Biochemist: This site on a betaproteobacterial antitoxin combines an exposed strand edge with hydrophobic helix surfaces bordered by arginines. How does a minibinder satisfy backbone hydrogen bonding, nonpolar packing and charge at once?

Target: MKFSTDELMPFFEVRTGLSKHLDDVQAGEEIVITRHGKPVGALVSAEQLYRYRELERLITELTALLNATTTAVKPDNAQKSLLALTSEADTLLTKTRGSKP

Starting binder: SDIVAIFWIDNLEELDEDYKEEMVEFAEDLKKAEPNADNVILIFEDEDGKELAVYSYKKKKFTIFEQ

Co-folded model of the target and the binder:
Amino acid sequence: MKFSTDELMPFFEVRTGLSKHLDDVQAGEEIVITRHGKPVGALVSAEQLYRYRELERLITELTALLNATTTAVKPDNAQKSLLALTSEADTLLTKTRGSKP
Amino acid sequence: SDIVAIFWIDNLEELDEDYKEEMVEFAEDLKKAEPNADNVILIFEDEDGKELAVYSYKKKKFTIFEQ
Repeated sequence: MKFSTDELMPFFEVRTGLSKHLDDVQAGEEIVITRHGKPVGALVSAEQLYRYRELERLITELTALLNATTTAVKPDNAQKSLLALTSEADTLLTKTRGSKP
Repeated sequence: SDIVAIFWIDNLEELDEDYKEEMVEFAEDLKKAEPNADNVILIFEDEDGKELAVYSYKKKKFTIFEQ
């Protein structure tokens, strides 16, 4: 999930309406907390954080695989490996957005 | 499930005693707002995503990571 201006919220506002903000976060929203207009933190569900860290791991492994395959394998084999990894990444992205009906 | 917030700090010196008190109060507010949460976890990261410290509401404790 990438930050957008709609997700930015001053810290005082986060604290003022916290129960509603937590309901939104549990439904899959993210809140970027600001102080003096500067991002200082984020409120996320634990499940969403876990998924972000798994995606980060997969991207790291994909990058390493791409570097290894571009030096050692023919383009057709690299394409098959990339399709397999992108399919796994897409599955994780679908689970990350799984609150969407 | 847990409530998680991530805060970004340049270094551990930014997590001084005043800021720690503010973070303890925020964790209390979070738990009060969602009493059914198992825990409240505040994670303090640098700009590279390295975890510098964590606060656990259940433990009432800041854990500092050395590196």

Structural biologist: The starting design pairs its first strand with the target's edge, lays a helix across target Phe11, Leu18 and Leu22, and offers carboxylates to the arginines. Every structure and binding effect here is computed rather than measured.

Biochemist: Judge the first trial, S1V, A5Q, E34T and E45A: does binding drop?

Structural biologist: Yes, predicted binding drops sharply, and no reliable complex emerges. Binder Glu45 can no longer form its salt bridge with target Arg53, and glutamine may crowd the pairing strand, where Ala5 grazes target Ala42 and Leu43. The four substitutions can't be separated.

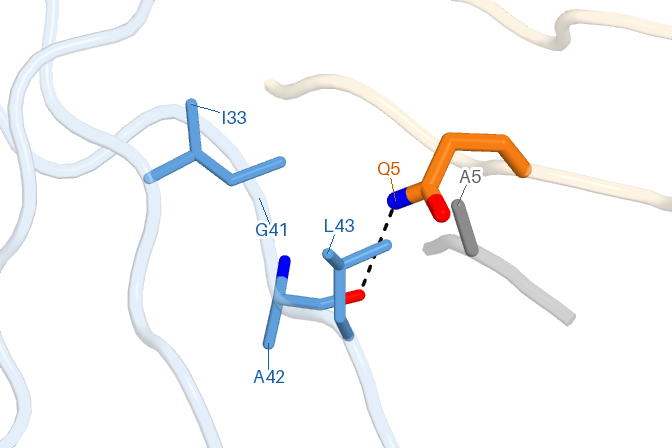
A5Q near target Ile33, Ala42 and Leu43, with the old side chain gray, the new one orange and target residues blue. Throughout, dashed lines are the polar contacts of just the one model drawn; a bond that most other predictions lack is treated as absent in the text.

Biochemist: Tell me what A5V with E51I does to affinity.

Structural biologist: It lowers predicted affinity greatly, leaving the binder's placement uncertain. Valine normally suits strands, but may be too wide here. Isoleucine also removes the charge that binder Glu51 offers target Arg53.

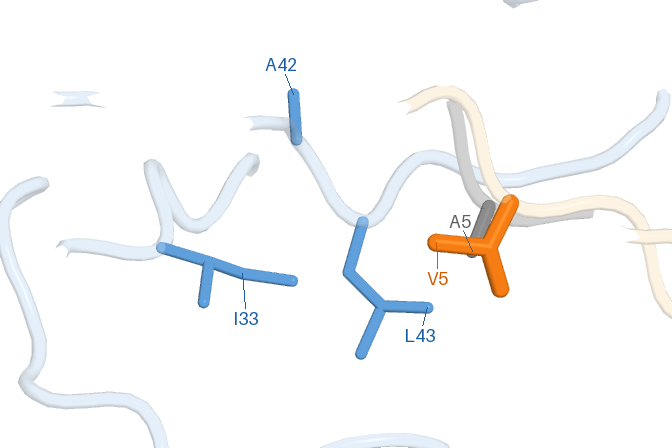
A5V beside target Ile33, Ala42 and Leu43.

Biochemist: Does D29E with E34D reduce binding?

Structural biologist: No, it increases predicted binding, and this becomes the current lead. The longer Glu29 keeps the binder helix's salt bridge to target Arg15. In the following loop, Glu34 lies near target Asp23, whereas the shorter Asp34 just brushes target Leu22. Less repulsion or better reach could explain the gain, although binder Ala33 loses contact with target Ser19.

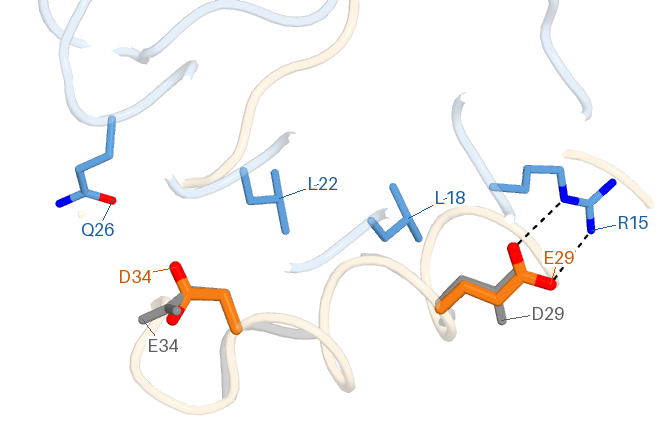
D29E and E34D with target Arg15, Leu18, Leu22 and Gln26.

Biochemist: Is the I6S, F26L variant a poorer binder than the current lead?

Structural biologist: Yes, far poorer in the prediction, with no dependable pose. Binder Phe26 spreads across target Phe11, Val14, Arg15 and Leu18, which leucine probably covers less well. Serine could still make binder Ile6's backbone hydrogen bond to target Ala42, but favors strands less.

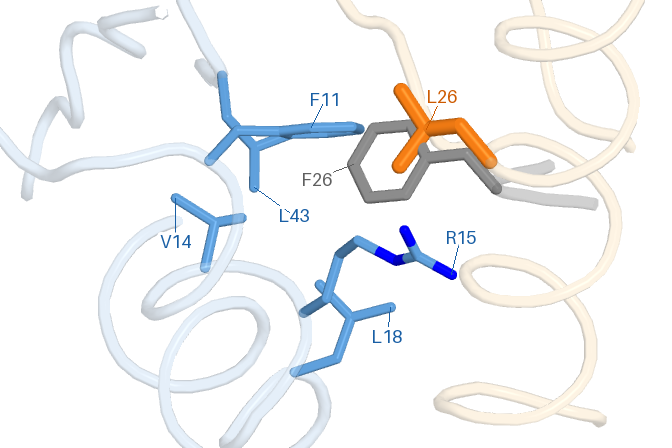
F26L among target Phe11, Val14, Arg15 and Leu18.

Biochemist: Can you tell me whether V4L with A33L damages the interface?

Structural biologist: Yes, predicted binding suffers badly. Binder Leu4 reaches target Leu49 but loses Val4's packing and backbone hydrogen bond with target Val44. On the binder helix, Leu33 adds target Ser19 to its Leu18 contact, and nearby Asp34 gains a hydrogen bond to target Gln26. I suspect these additions can't offset the weakened strand pairing.

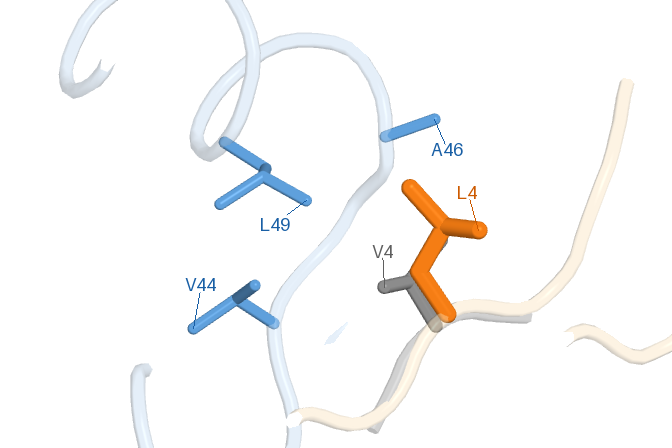
V4L beside target Val44, Ala46 and Leu49.

Biochemist: Judge F7A, E22V, E29L and E51V together: does binding drop?

Structural biologist: Yes, it falls steeply in the model, which finds no convincing arrangement. The binder gives up salt bridges to target Arg35, Arg15 and Arg53, along with the Phe7 ring that rests on target Ile33. Any of these losses could matter.

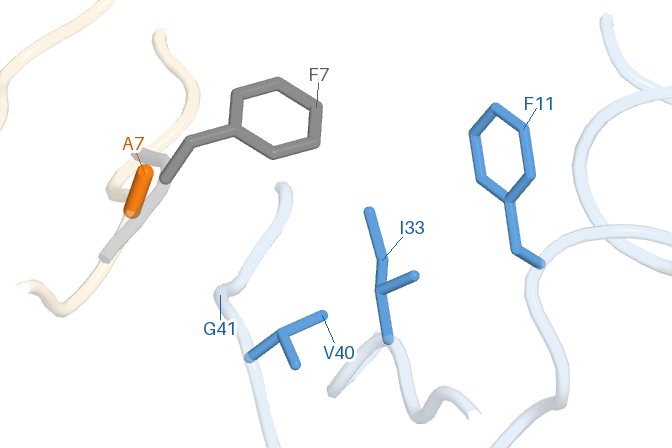
F7A with target Phe11, Ile33, Val40 and Gly41.

Biochemist: What do V4I, W8F, M23K and K61E do to affinity?

Structural biologist: They leave predicted affinity about unchanged, so the current lead stays. Binder Ile4 keeps the hydrogen bond to target Val44 and adds Leu49. Binder Phe8 holds its backbone bond to target Val40, trading Pro39 for Phe3. Binder Lys23 loses methionine's packing on target Phe11 and puts positive charge near target Arg35, while position 61 makes no lasting contact. Gains and losses may cancel.

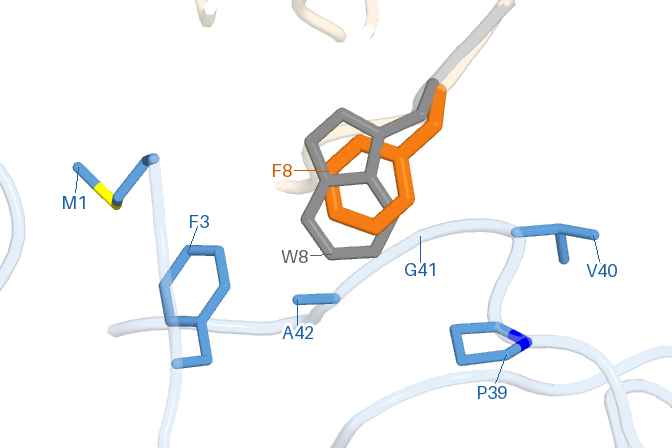
W8F with target Phe3, Pro39, Val40 and Gly41.

Biochemist: Does I6N with D34E reduce binding?

Structural biologist: Yes, the computed loss is large, and the docking becomes unreliable. Asparagine is a poor strand former and may loosen the pairing with target Ala42. Binder Glu34 also restores the side chain that sits near target Asp23 in the starting design.

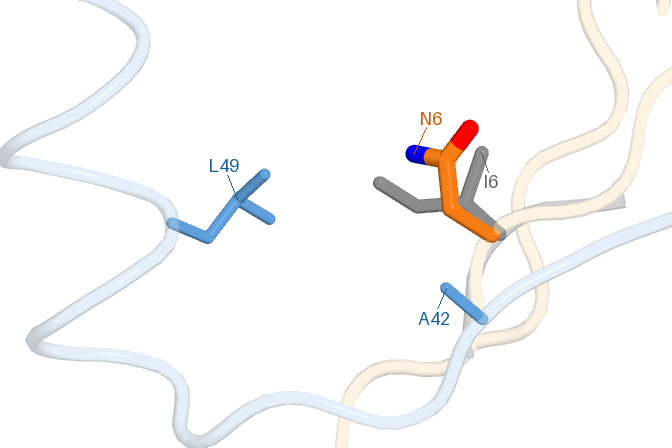
I6N near target Ala42 and Leu49.

Biochemist: Is the V4W, F26I variant a poorer binder?

Structural biologist: Yes, it is predicted to be much poorer, without a settled binding mode. Tryptophan may be too bulky where binder Val4 meets target Val44 and Ala46. Isoleucine lacks Phe26's flat face and is less suited to the binder's helix.

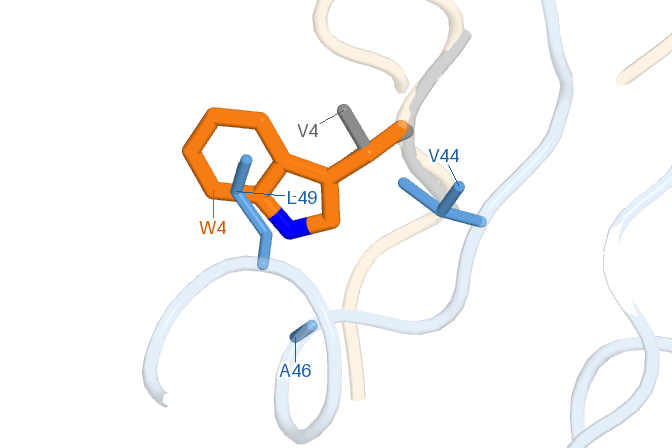
V4W against target Val44, Ala46 and Leu49.

Biochemist: Can you say whether S1A with E51Q damages the interface?

Structural biologist: Yes, binding is expected to suffer. Binder Gln51 resembles glutamate but lacks its charge, and the salt bridge to target Arg53 fades to a glancing contact. That seems the likelier cause, since binder Ser1 gives up only a faint touch on target Gln26. Binder Ala33 regains target Ser19, to no net benefit.

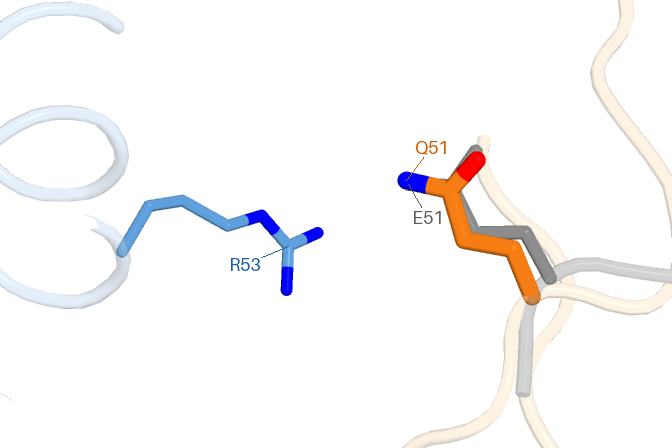
E51Q beside target Arg53.

Biochemist: Judge I3F with E29W: does binding drop?

Structural biologist: Yes, markedly in the prediction, and the binder has no clear position. Phenylalanine may not fit where binder Ile3 meets target Leu22, and tryptophan cannot reproduce the salt bridge to target Arg15.

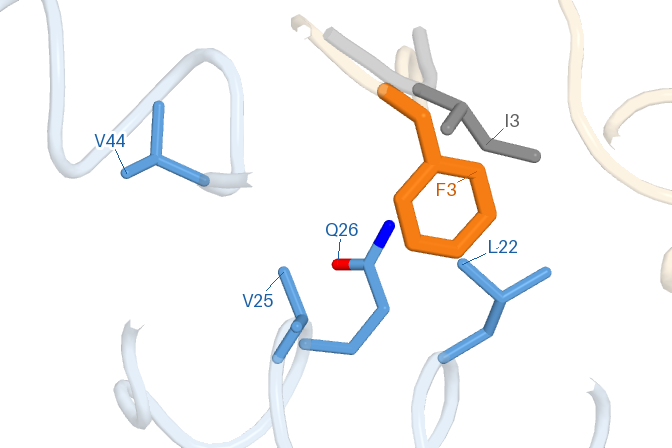
I3F near target Leu22, Val25, Gln26 and Val44.

Biochemist: Tell me what D2S, F7A, E22M and L30Q do to affinity.

Structural biologist: They lower modelled affinity severely, with no trustworthy complex. Binder Asp2 only skims target Ala46, but the others strip the ring from target Ile33, remove the charge facing target Arg35, and put a polar amide where binder Leu30 covers target Leu18 and Leu22.

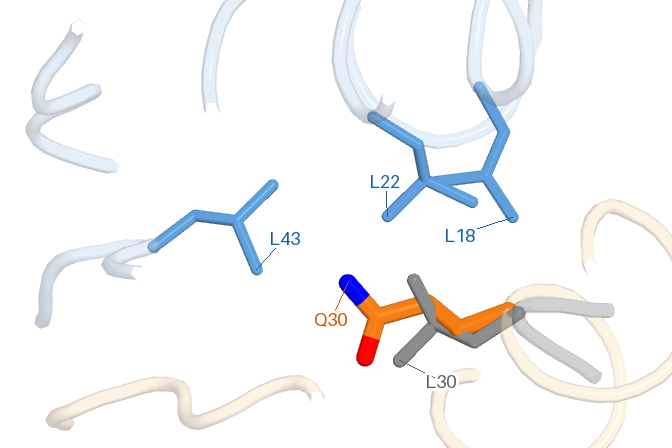
L30Q facing target Leu18, Leu22 and Leu43.

Biochemist: Does W8L with A33Y reduce binding?

Structural biologist: Yes, predicted binding falls a long way, and the pose is unresolved. Binder Trp8 lies over target Pro39, Val40 and Gly41, a stretch that may prefer a flat ring, given the earlier tolerance of phenylalanine. Tyrosine could also be too large where binder Ala33 meets target Leu18.

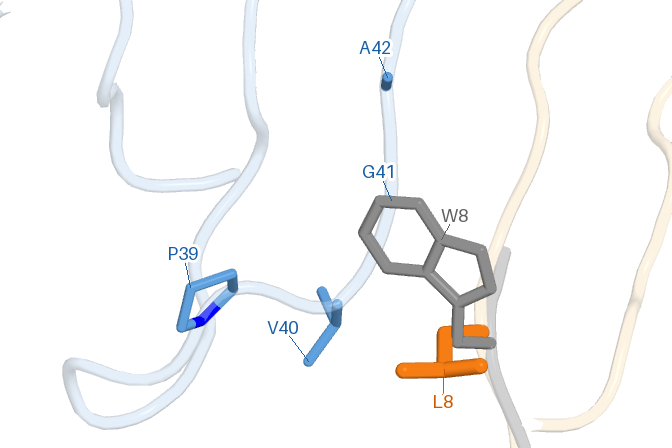
W8L over target Pro39, Val40, Gly41 and Ala42.

Biochemist: Is the D2V, A5L variant a poorer binder?

Structural biologist: Yes, far poorer as modelled, with no credible docking. Binder Asp2 and Ala5 both touch the target only lightly, so lost contacts explain little. Every larger residue at position 5 accompanies a steep decline, suggesting tight space, though none is tried alone.

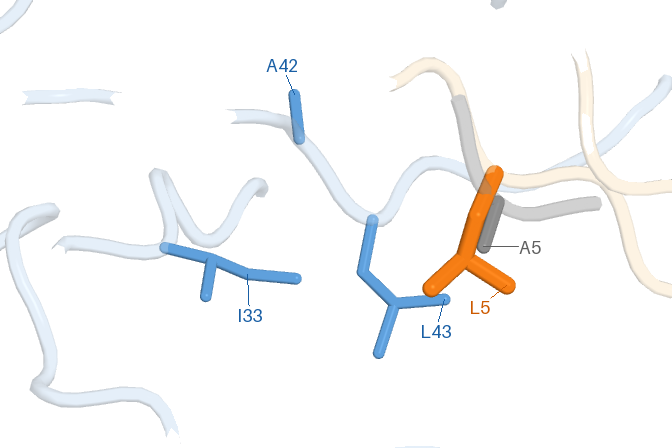
A5L beside target Ile33, Ala42 and Leu43.

Biochemist: Can you tell me whether D2N, V4I, E29D and L30M damage the interface?

Structural biologist: No, predicted binding roughly holds, and the current lead is kept. Binder Ile4 retains its backbone bond to target Val44 while its packing shifts toward Leu49. Binder Asp29 still pairs with target Arg15, and Met30 covers the same leucines as Leu30. Binder Asn2 loses its light contact, while Ala33 regains target Ser19.

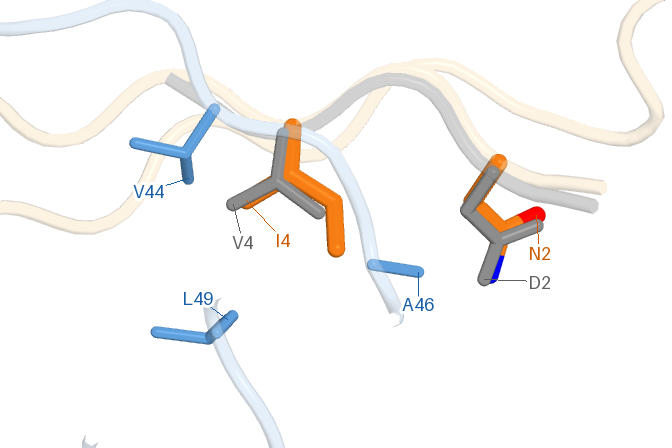
V4I and D2N with target Val44, Ala46 and Leu49.

Biochemist: Judge V4I, L30M, L42H and E66P: does binding drop?

Structural biologist: No, it climbs in the prediction, making this the current lead. Binder Ile4 keeps its hydrogen bond and packs against target Val44, Ala46 and Leu49. Binder Met30 holds target Leu18 but releases Leu22, and Ala33 picks up target Ser19. Binder His42 and Pro66 make no persistent target contact. Since V4I and L30M also appear in the previous, neutral trial, contacts don't fully explain the gain.

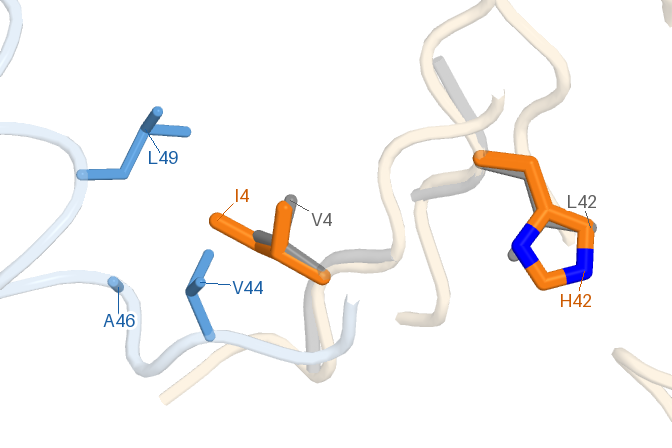
V4I and L42H with target Val44, Ala46 and Leu49.

Biochemist: What do I3K, M30I, A33L and E51V do to affinity?

Structural biologist: They lower predicted affinity greatly. Binder Lys3 abandons target Leu22 and only brushes Gln26, while binder Ile30 switches from target Leu18 to Leu22. Binder Leu33 adds target Leu22 but loses alanine's backbone hydrogen bond to target Ser19, and binder Val51 lets go of target Arg53. Extra nonpolar bulk apparently doesn't compensate.

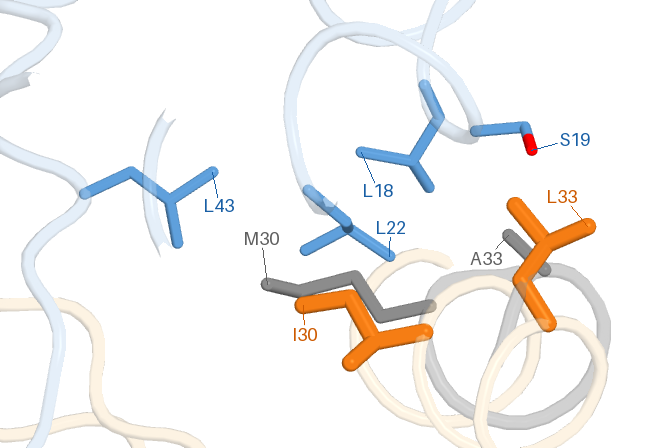
A33L and M30I with target Leu18, Ser19, Leu22 and Leu43.

Biochemist: Which design comes out best overall?

Structural biologist: The one carrying D29E and E34D, followed by V4I, L30M, L42H and E66P. Its predicted binding is far better than the starting design's, with a confidently modelled interface.

Final binder: SDIIAIFWIDNLEELDEDYKEEMVEFAEEMKKADPNADNVIHIFEDEDGKELAVYSYKKKKFTIFPQ

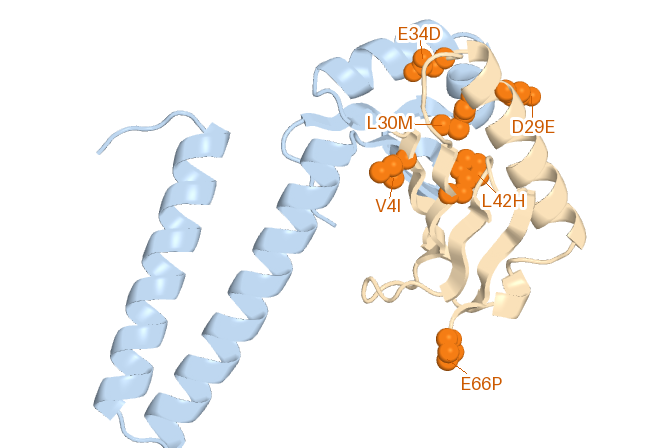
The final complex, with the target pale blue, the binder pale orange and side chains that differ from the start as orange spheres.

Biochemist: So what does this target want from a binder?

Structural biologist: The predictions favor a strand whose positions 4, 6 and 8 pair with the backbone of target Val44, Ala42 and Val40. On that binder strand, they favor isoleucine at 3 and 6, isoleucine or valine at 4, alanine at 5, and aromatic rings at 7 and 8. On the binder helix, they favor Phe26 over the hydrophobic patch, leucine or methionine at 30, and a small Ala33. Binder carboxylates should meet the target's arginines: 22 for Arg35, 25 and 29 for Arg15, and 45 and 51 for Arg53.

Most substitutions come in groups, so these preferences are inferences. The predictions argue against bulk at binder positions 5 and 33, polar residues at 6, removing those rings or salt bridges, and possibly a long acidic side chain near target Asp23.